Edits to a minibinder against the GINS protein PSF3

The target was DNA replication complex GINS protein PSF3 from Chytridiomycetes.

Target sequence: MGDEYWDLDAILAEQQKLPSFFRMDVPGYGFLEGNLDVDLAANTRIELPYWLAEHLALNDYIDLELPKCFGHRVRNDLNASPTSVNLGSLCSYYYRFGVKIINLVVDAMLPDILADAFIARLPLIMDYTQTSRLRTDRSEFIYSLDETEKELYKTGHESVTAMAQWDQRKAVRIHTAEVLRRERTM

Starting binder sequence: MFKEFFEILQSISSSDDDEESGADKLQQMLVLFKLYKKLMEAIGEVEDEEELEEIFEEFMEHLEEKFGDNEEILEDLIEGAEEIFQLVRQ

The two are predicted to dock like this:
Amino acid sequence: MGDEYWDLDAILAEQQKLPSFFRMDVPGYGFLEGNLDVDLAANTRIELPYWLAEHLALNDYIDLELPKCFGHRVRNDLNASPTSVNLGSLCSYYYRFGVKIINLVVDAMLPDILADAFIARLPLIMDYTQTSRLRTDRSEFIYSLDETEKELYKTGHESVTAMAQWDQRKAVRIHTAEVLRRERTM
Amino acid sequence: MFKEFFEILQSISSSDDDEESGADKLQQMLVLFKLYKKLMEAIGEVEDEEELEEIFEEFMEHLEEKFGDNEEILEDLIEGAEEIFQLVRQ
Repeated sequence: MGDEYWDLDAILAEQQKLPSFFRMDVPGYGFLEGNLDVDLAANTRIELPYWLAEHLALNDYIDLELPKCFGHRVRNDLNASPTSVNLGSLCSYYYRFGVKIINLVVDAMLPDILADAFIARLPLIMDYTQTSRLRTDRSEFIYSLDETEKELYKTGHESVTAMAQWDQRKAVRIHTAEVLRRERTM
Repeated sequence: MFKEFFEILQSISSSDDDEESGADKLQQMLVLFKLYKKLMEAIGEVEDEEELEEIFEEFMEHLEEKFGDNEEILEDLIEGAEEIFQLVRQ
């Protein structure tokens, strides 16, 4: 039960497709490119879910191509103005999939670009959680976020309300106990 | 509060440990956010701190299961998780 909660977003990220190329002909696997009952030719580009691509790449069966959402154009946009990039449209699981890609594909600059972008976008998310009633562009802003950032926004927005309710419950319990104590002494 | 949680994430990002990659930093921030999120959801529903402690202990078991093979990352995650738990209990 609890383990499933902690793992769900990782499981969803692992379903993301990764451009892959088998290093050898694979008998009977032509269906992976949509051709039943035919062999898969070496170096044919196919889309594989990350969990499968990881296994095959680590055993030297495939070569990988970096997804376009982590390509140079997106990196340049993130470097120039991290808060202006629509990450939600590029990949719903941008950061979670990005961490997995970084661990699978060697790239000297991508790890720092992603980490810096994540941190650079947080203050704006925090501002929107605190001023959401005043914003006319709230829906457009949320739409530009990846799923992790959407959860950050939701958690930040709801945590203000939750903390206020928690403080009110503490105050009510203390006040109620004080009233009951007075009645018992009277 | 979300601001104090953000400051914890910034301390991870600003680490000057030369051995820690952006991948490790990003992973730590994402994993710790899951704990913060769960604790904030629970605060809206629970009546006392013992229920928050159960969540924290369950998360710590999860960290050991997932990161037990990498002692260095596990130690960093445990430290961050303790900071978040102390933050939420205030």

All structures and binding outcomes described here were computational predictions, and none was measured.

1. Ser13His and Arg89Ser together were predicted to improve binding over the starting design. Ser13 had rested against target Ile119 alone, whereas histidine also reached target Ala115 and Asp116 and hydrogen-bonded to the latter, as suits a ring that can both pack and donate a hydrogen bond. Ser89 only grazed target Lys170, so His13 seemed the likelier contributor, although neither edit was tested alone. This design became the current lead.

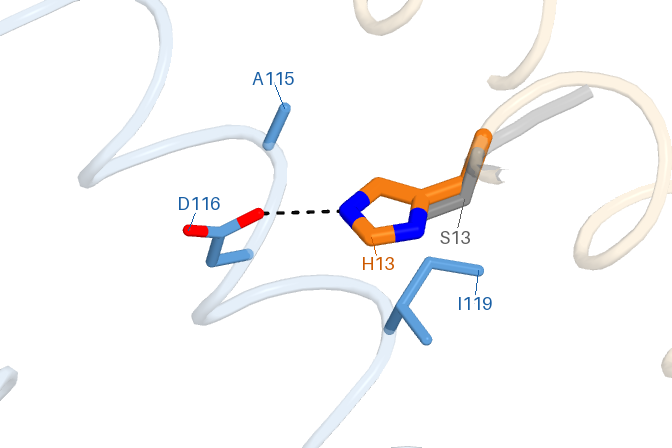
Ser13His, with the old side chain in gray, the new one in orange and target Ala115, Asp116 and Ile119 in blue. Dashes in these pictures mark polar contacts in a single prediction; the text goes by what most predictions agree on, which may be fewer bonds.

2. Adding Met29Gln and Leu30Phe gave a design that ranked worse than the current lead, and both were dropped. Phe30 extended leucine's contacts with target Tyr95 and Phe118 to Arg96 and Thr148. Gln29 kept target Phe118 but lost Ile119, suggesting that a polar amide covered this hydrophobic patch less well than methionine.

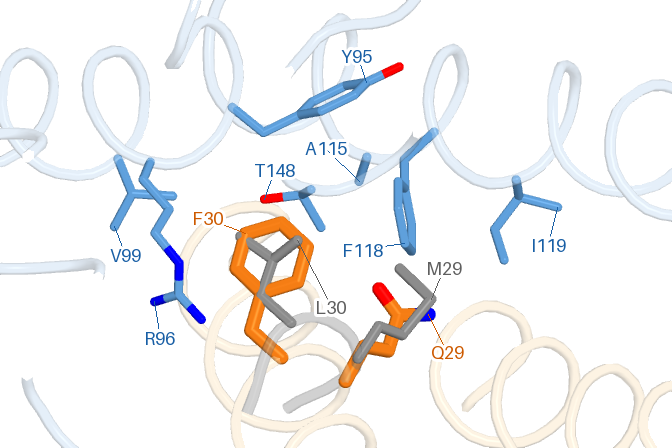
Met29Gln and Leu30Phe beside target Tyr95, Arg96, Phe118, Ile119 and Thr148.

3. Leu30Phe with Gly44Lys was predicted to weaken binding greatly and was not kept. Phe30 added a contact with target Val99, and Lys44 formed a salt bridge with target Glu158 where glycine had made little contact. Elsewhere, binder His13 lost its packing against target Asp116, and binder Lys34 lost its hydrogen bond to the backbone of target Trp6. These shifts may have outweighed the new charge pair.

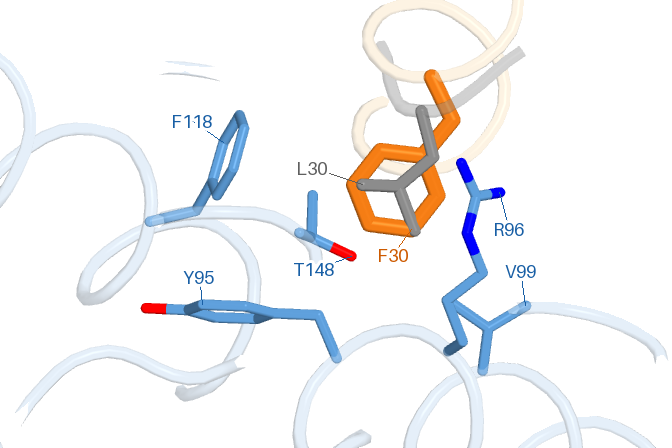
Leu30Phe among target Tyr95, Arg96, Val99, Phe118 and Thr148.

4. The pairing of Gln10Arg and Leu30Phe ranked far worse, leaving the current lead in place. Arginine, like glutamine, only brushed target Ile119, while Phe30 made the same contacts as in design 2. Binder Lys34 lost its packing and hydrogen bond with target Trp6, but contacts at the edited sites did not explain the decline.

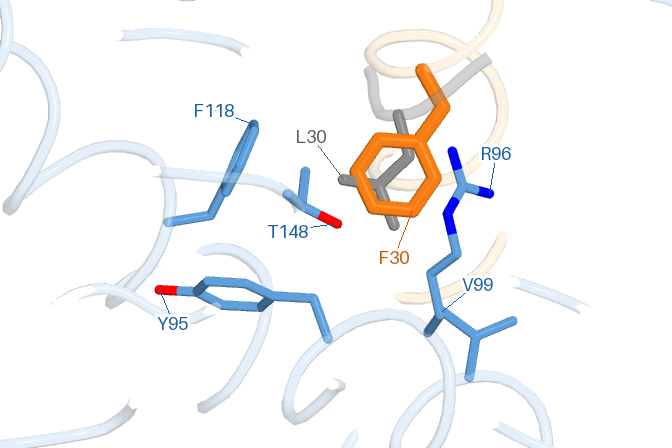
Leu30Phe with target Tyr95, Arg96, Val99, Phe118 and Thr148.

5. Gln10Arg and Val46Ala were predicted to impair binding severely and were discarded. Arg10 again added nothing, while Ala46, in a binder loop, settled against target Trp166 and made a backbone hydrogen bond to target Arg169. The cost may have arisen elsewhere, as binder Lys34 lost its salt bridge to target Asp9 and binder Lys38 left target Tyr5.

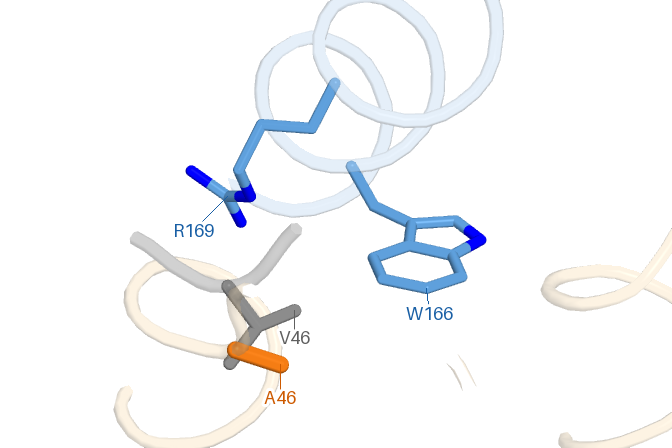
Val46Ala near target Trp166 and Arg169, with the old binder laid onto the new pose.

6. With Gly22Asn and Val88Met, the design ranked far worse and was set aside. Both positions had made only slight contact. Asn22 now hydrogen-bonded to target Asp112, and Met88 lay against target Met163 and Trp166. Binder Lys34, however, lost its hold on target Trp6 and Asp9, so the added bulk may have disturbed the wider fit.

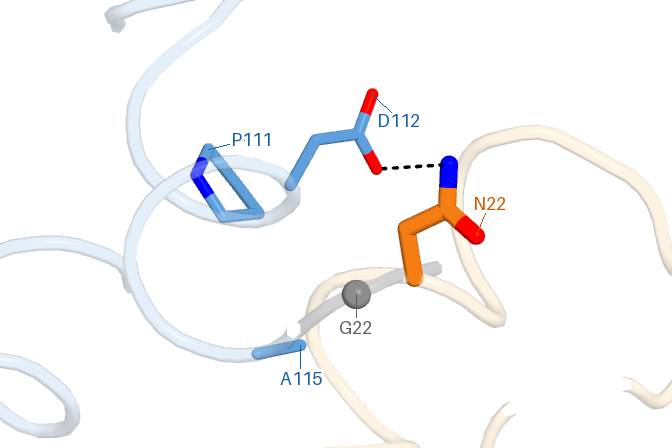
Gly22Asn beside target Pro111, Asp112 and Ala115.

7. Gln27Glu with Lys38Ser was predicted to weaken binding sharply, and the current lead stood. Glu27 stayed against target Val99 and gained a hydrogen bond to target Asn103. Lys38 had lain along target Tyr5 and Trp6, whereas serine made no lasting contact. Losing lysine's long aliphatic chain, which suits aromatic surfaces, was a plausible cause.

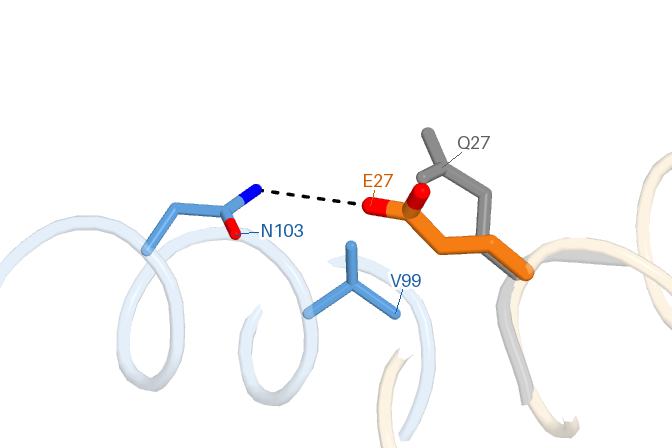
Gln27Glu beside target Val99 and Asn103.

8. The design carrying Gln27Ile and Met40Phe ranked far worse and was dropped. Gln27 had contacted target Val99, and Met40 had fitted against target Thr155, Ser159 and Met163. A rigid ring may have fitted there less readily than flexible methionine, but the edited binder could not be placed reliably, so its contacts offered no explanation.

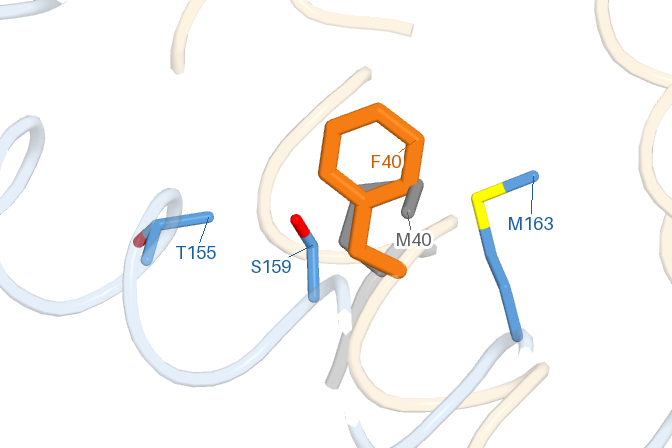
Met40Phe with target Thr155, Ser159 and Met163.

9. Lys37His and Glu49Gln were predicted to impair binding greatly and were not retained. Lys37 had formed a salt bridge with target Glu151, and Glu49 had rested on target Trp166. Histidine, shorter and mostly uncharged, would probably sustain that bridge poorly, although the new complex was too uncertain to show this.

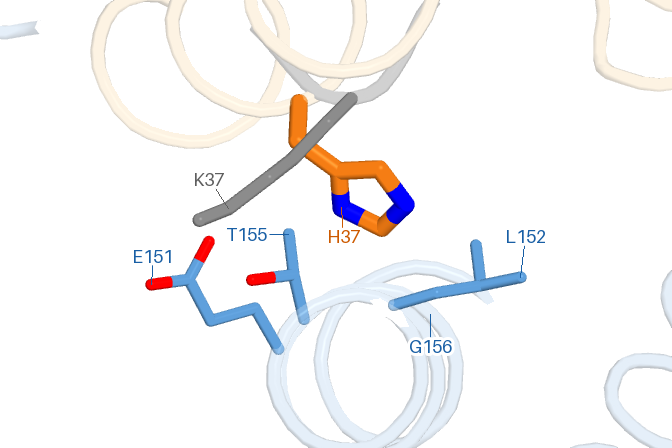
Lys37His near target Glu151, Leu152, Thr155 and Gly156.

10. Combining Met1Gln with Met40Lys gave a design that ranked worse, and it was not kept. Both methionines had touched target Met163. Gln1 made no persistent contact, Lys40 retained only target Thr155, and binder Ile43 lost its packing against target Met163 and Trp166. Polar side chains appeared to suit this hydrophobic region poorly.

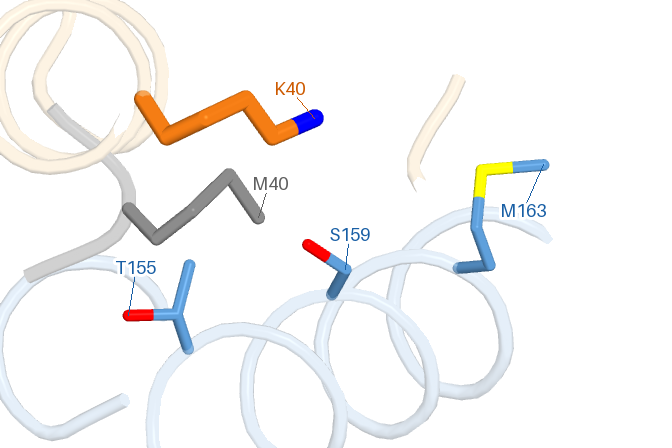
Met40Lys beside target Thr155, Ser159 and Met163.

11. Gln27Glu and Leu30Phe together were predicted to strengthen binding, and both joined His13 and Ser89 in the current lead. Glu27 gave up the contact with target Val99, while the larger aromatic side chain at position 30 added target Arg96 and Thr148 to Tyr95 and Phe118. Binder Val31 gained target Trp6, and the hydrogen bond from binder Lys34 moved to the backbone of target Tyr5. Each edit had appeared in poorer designs, Phe30 sometimes with these same contacts, so the benefit seemed to depend on the combination.

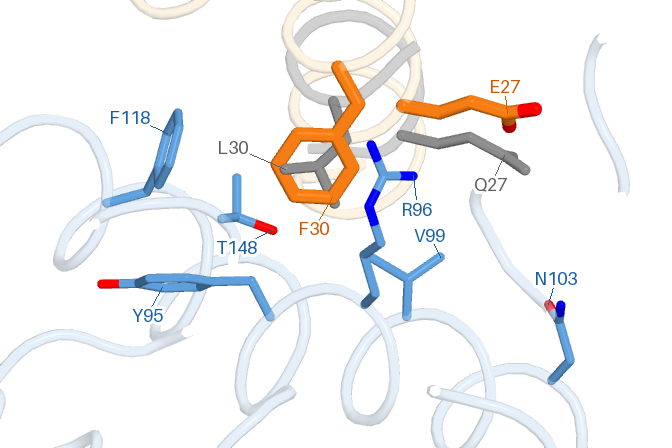
Gln27Glu and Leu30Phe with target Tyr95, Arg96, Val99, Asn103, Phe118 and Thr148.

12. Gly22Asn with Asp48Ser ranked far worse than this current lead and was discarded. The Gly22 backbone had hydrogen-bonded to target Asp112. Asparagine also bonded to that residue and added packing on target Pro111 and Ala115, while position 48 stayed at the fringe of the interface. The loss of the new binder Val31 and Lys34 contacts from design 11 may have mattered more.

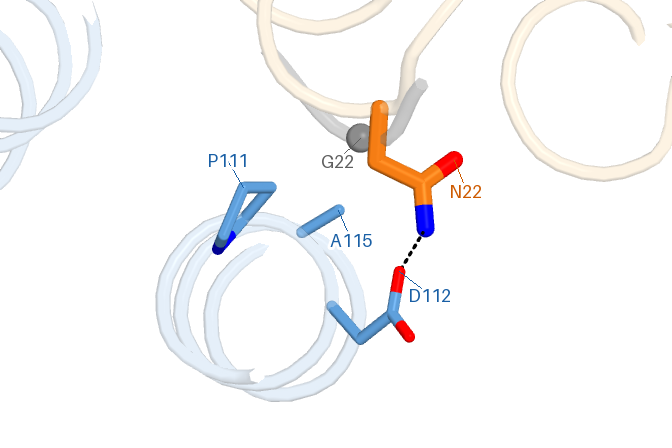
Gly22Asn with target Pro111, Asp112 and Ala115.

13. Applied to the current lead, Gly22Asn and Val88Met were predicted to weaken binding greatly, as in design 6, and were dropped. Asn22 bonded to target Asp112, and Met88 covered target Met163 and Trp166, where valine had only skimmed Met163. Binder Val31 and Lys34 parted from target Trp6 and Tyr5, respectively, again suggesting local gains at a distant cost.

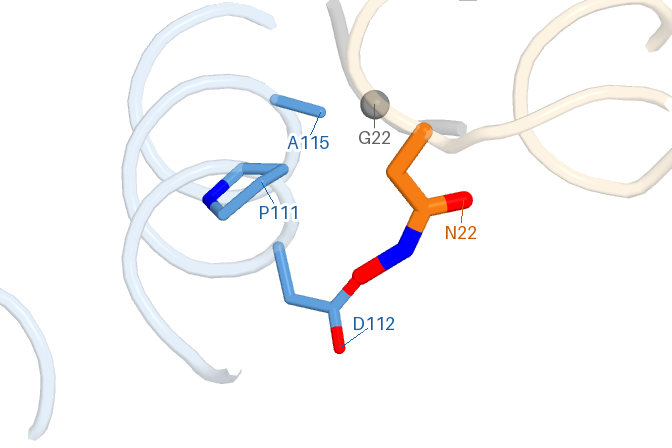
Gly22Asn near target Pro111, Asp112 and Ala115.

14. Met40Leu and Glu47Lys left predicted binding essentially unchanged and were not carried forward. Leu40 kept target Ser159 and exchanged Thr155 and Met163 for Glu158, suggesting that another aliphatic residue was tolerated. Position 47 bonded to target Arg173 through its backbone both before and after, which could explain why reversing its charge had little apparent effect.

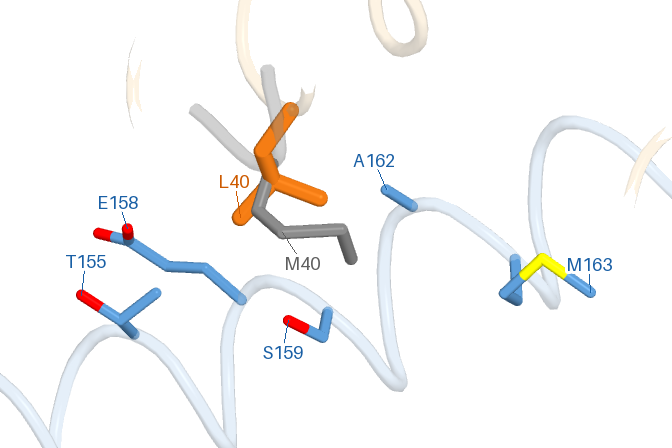
Met40Leu among target Thr155, Glu158, Ser159, Ala162 and Met163.

15. The design with Met60Lys and Val88Met ranked far worse and was set aside. Neither residue at position 60 engaged the target, although lysine might have disturbed the binder's own packing. Met88 again gained target Met163 and Trp166, while binder Phe2 lost target Thr129 and the Val31 and Lys34 contacts from design 11 disappeared.

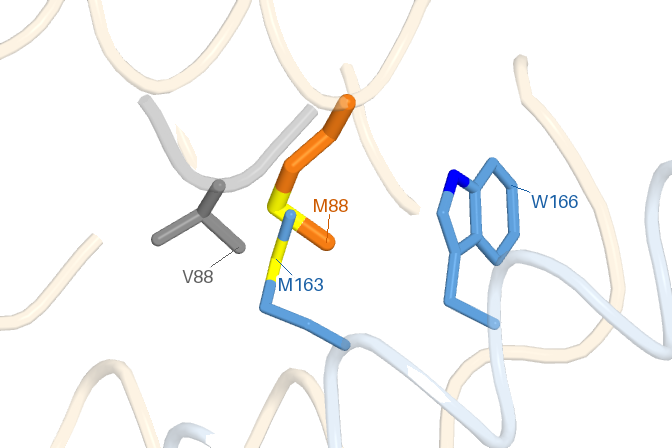
Val88Met beside target Met163 and Trp166, with the old binder laid onto the new pose.

16. Val46Ala and Asp48Ser were predicted to impair binding severely, so the current lead was retained. Ala46 kept valine's contact with target Trp166 and added a backbone hydrogen bond to target Arg169, while Ser48 remained peripheral. Binder Phe2, Phe30 and Val31 lost target Thr129, Tyr95 and Trp6, respectively, perhaps because the altered loop changed how the helices sat.

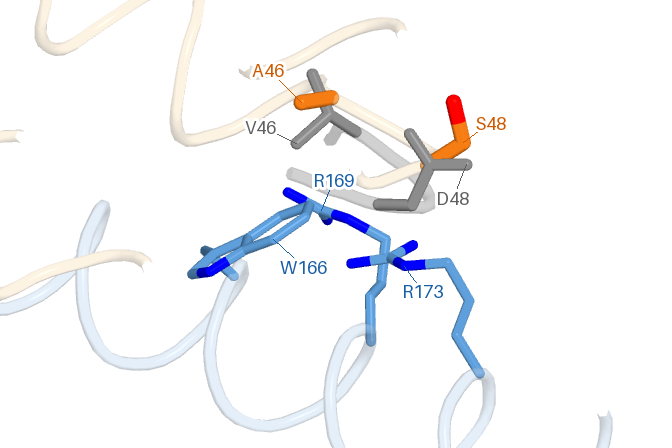
Val46Ala and Asp48Ser near target Trp166, Arg169 and Arg173, with the old binder laid onto the new pose.

17. Phe2Leu with Phe30Ala ranked far worse and was not kept. Leu2 retained target Thr129 and Gly156 but lost Met126 and Leu152. Ala30 preserved none of the ring's contacts, and binder Leu26 also lost target Val99 and Phe118. Shrinking both aromatic residues probably left hydrophobic target surface uncovered.

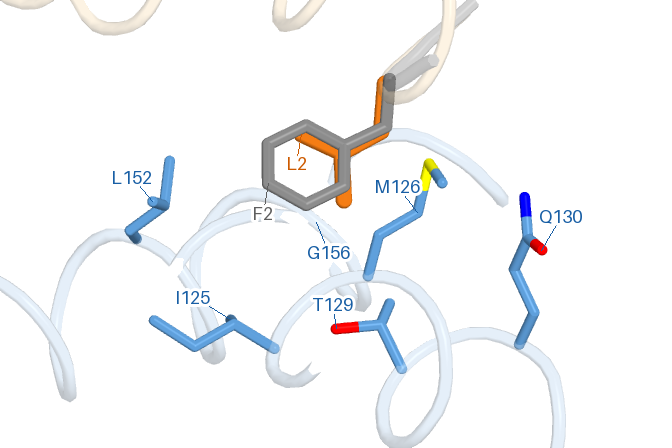
Phe2Leu among target Ile125, Met126, Thr129, Gln130, Leu152 and Gly156.

Design 11 was the best overall. It carried Ser13His, Gln27Glu, Leu30Phe and Arg89Ser, ranked far better than the starting design and had a confidently predicted interface.

Final binder sequence: MFKEFFEILQSIHSSDDDEESGADKLEQMFVLFKLYKKLMEAIGEVEDEEELEEIFEEFMEHLEEKFGDNEEILEDLIEGAEEIFQLVSQ

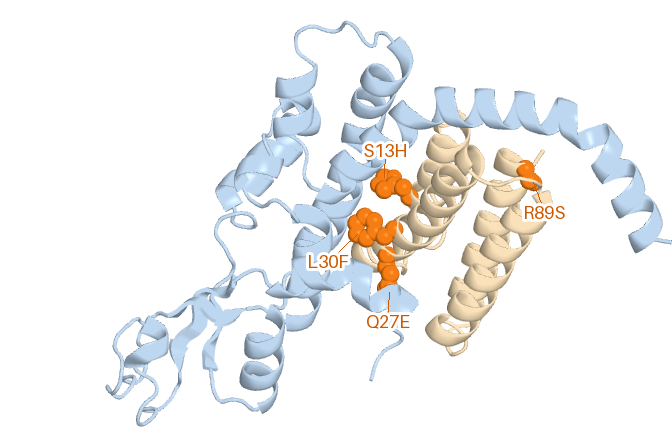
The whole final complex, with the target in pale blue, the binder in pale orange and side chains that differ from the start as orange spheres.

Taken together, the predictions favored large hydrophobic side chains on the binder's first two helices. Phe2 and Phe6 covered the region around target Met126, while Leu26, Met29 and Phe30 surrounded target Phe118, although Phe30 gave an improvement only in the company of Glu27. Binder Phe33 lay against target Leu152 and Ile43 against target Met163 and Trp166, and binder position 40 accepted methionine or leucine. Among polar residues, the predictions favored histidine at position 13 for target Asp116, and lysines at 34, 37 and 38 for target Asp9, Glu151 and Tyr5, respectively.

The predictions disfavored designs with smaller residues at binder positions 2 and 30, polar replacements for Met29 or Met40, shorter side chains at 37, 38, 46 or 48, or larger ones at 10, 22, 44 or 88. Because edits came in pairs, these individual preferences remained inferences. New contacts at the edges were often accompanied by losses around target Tyr5, Trp6 and Asp9, and were not in themselves a sign of stronger predicted binding.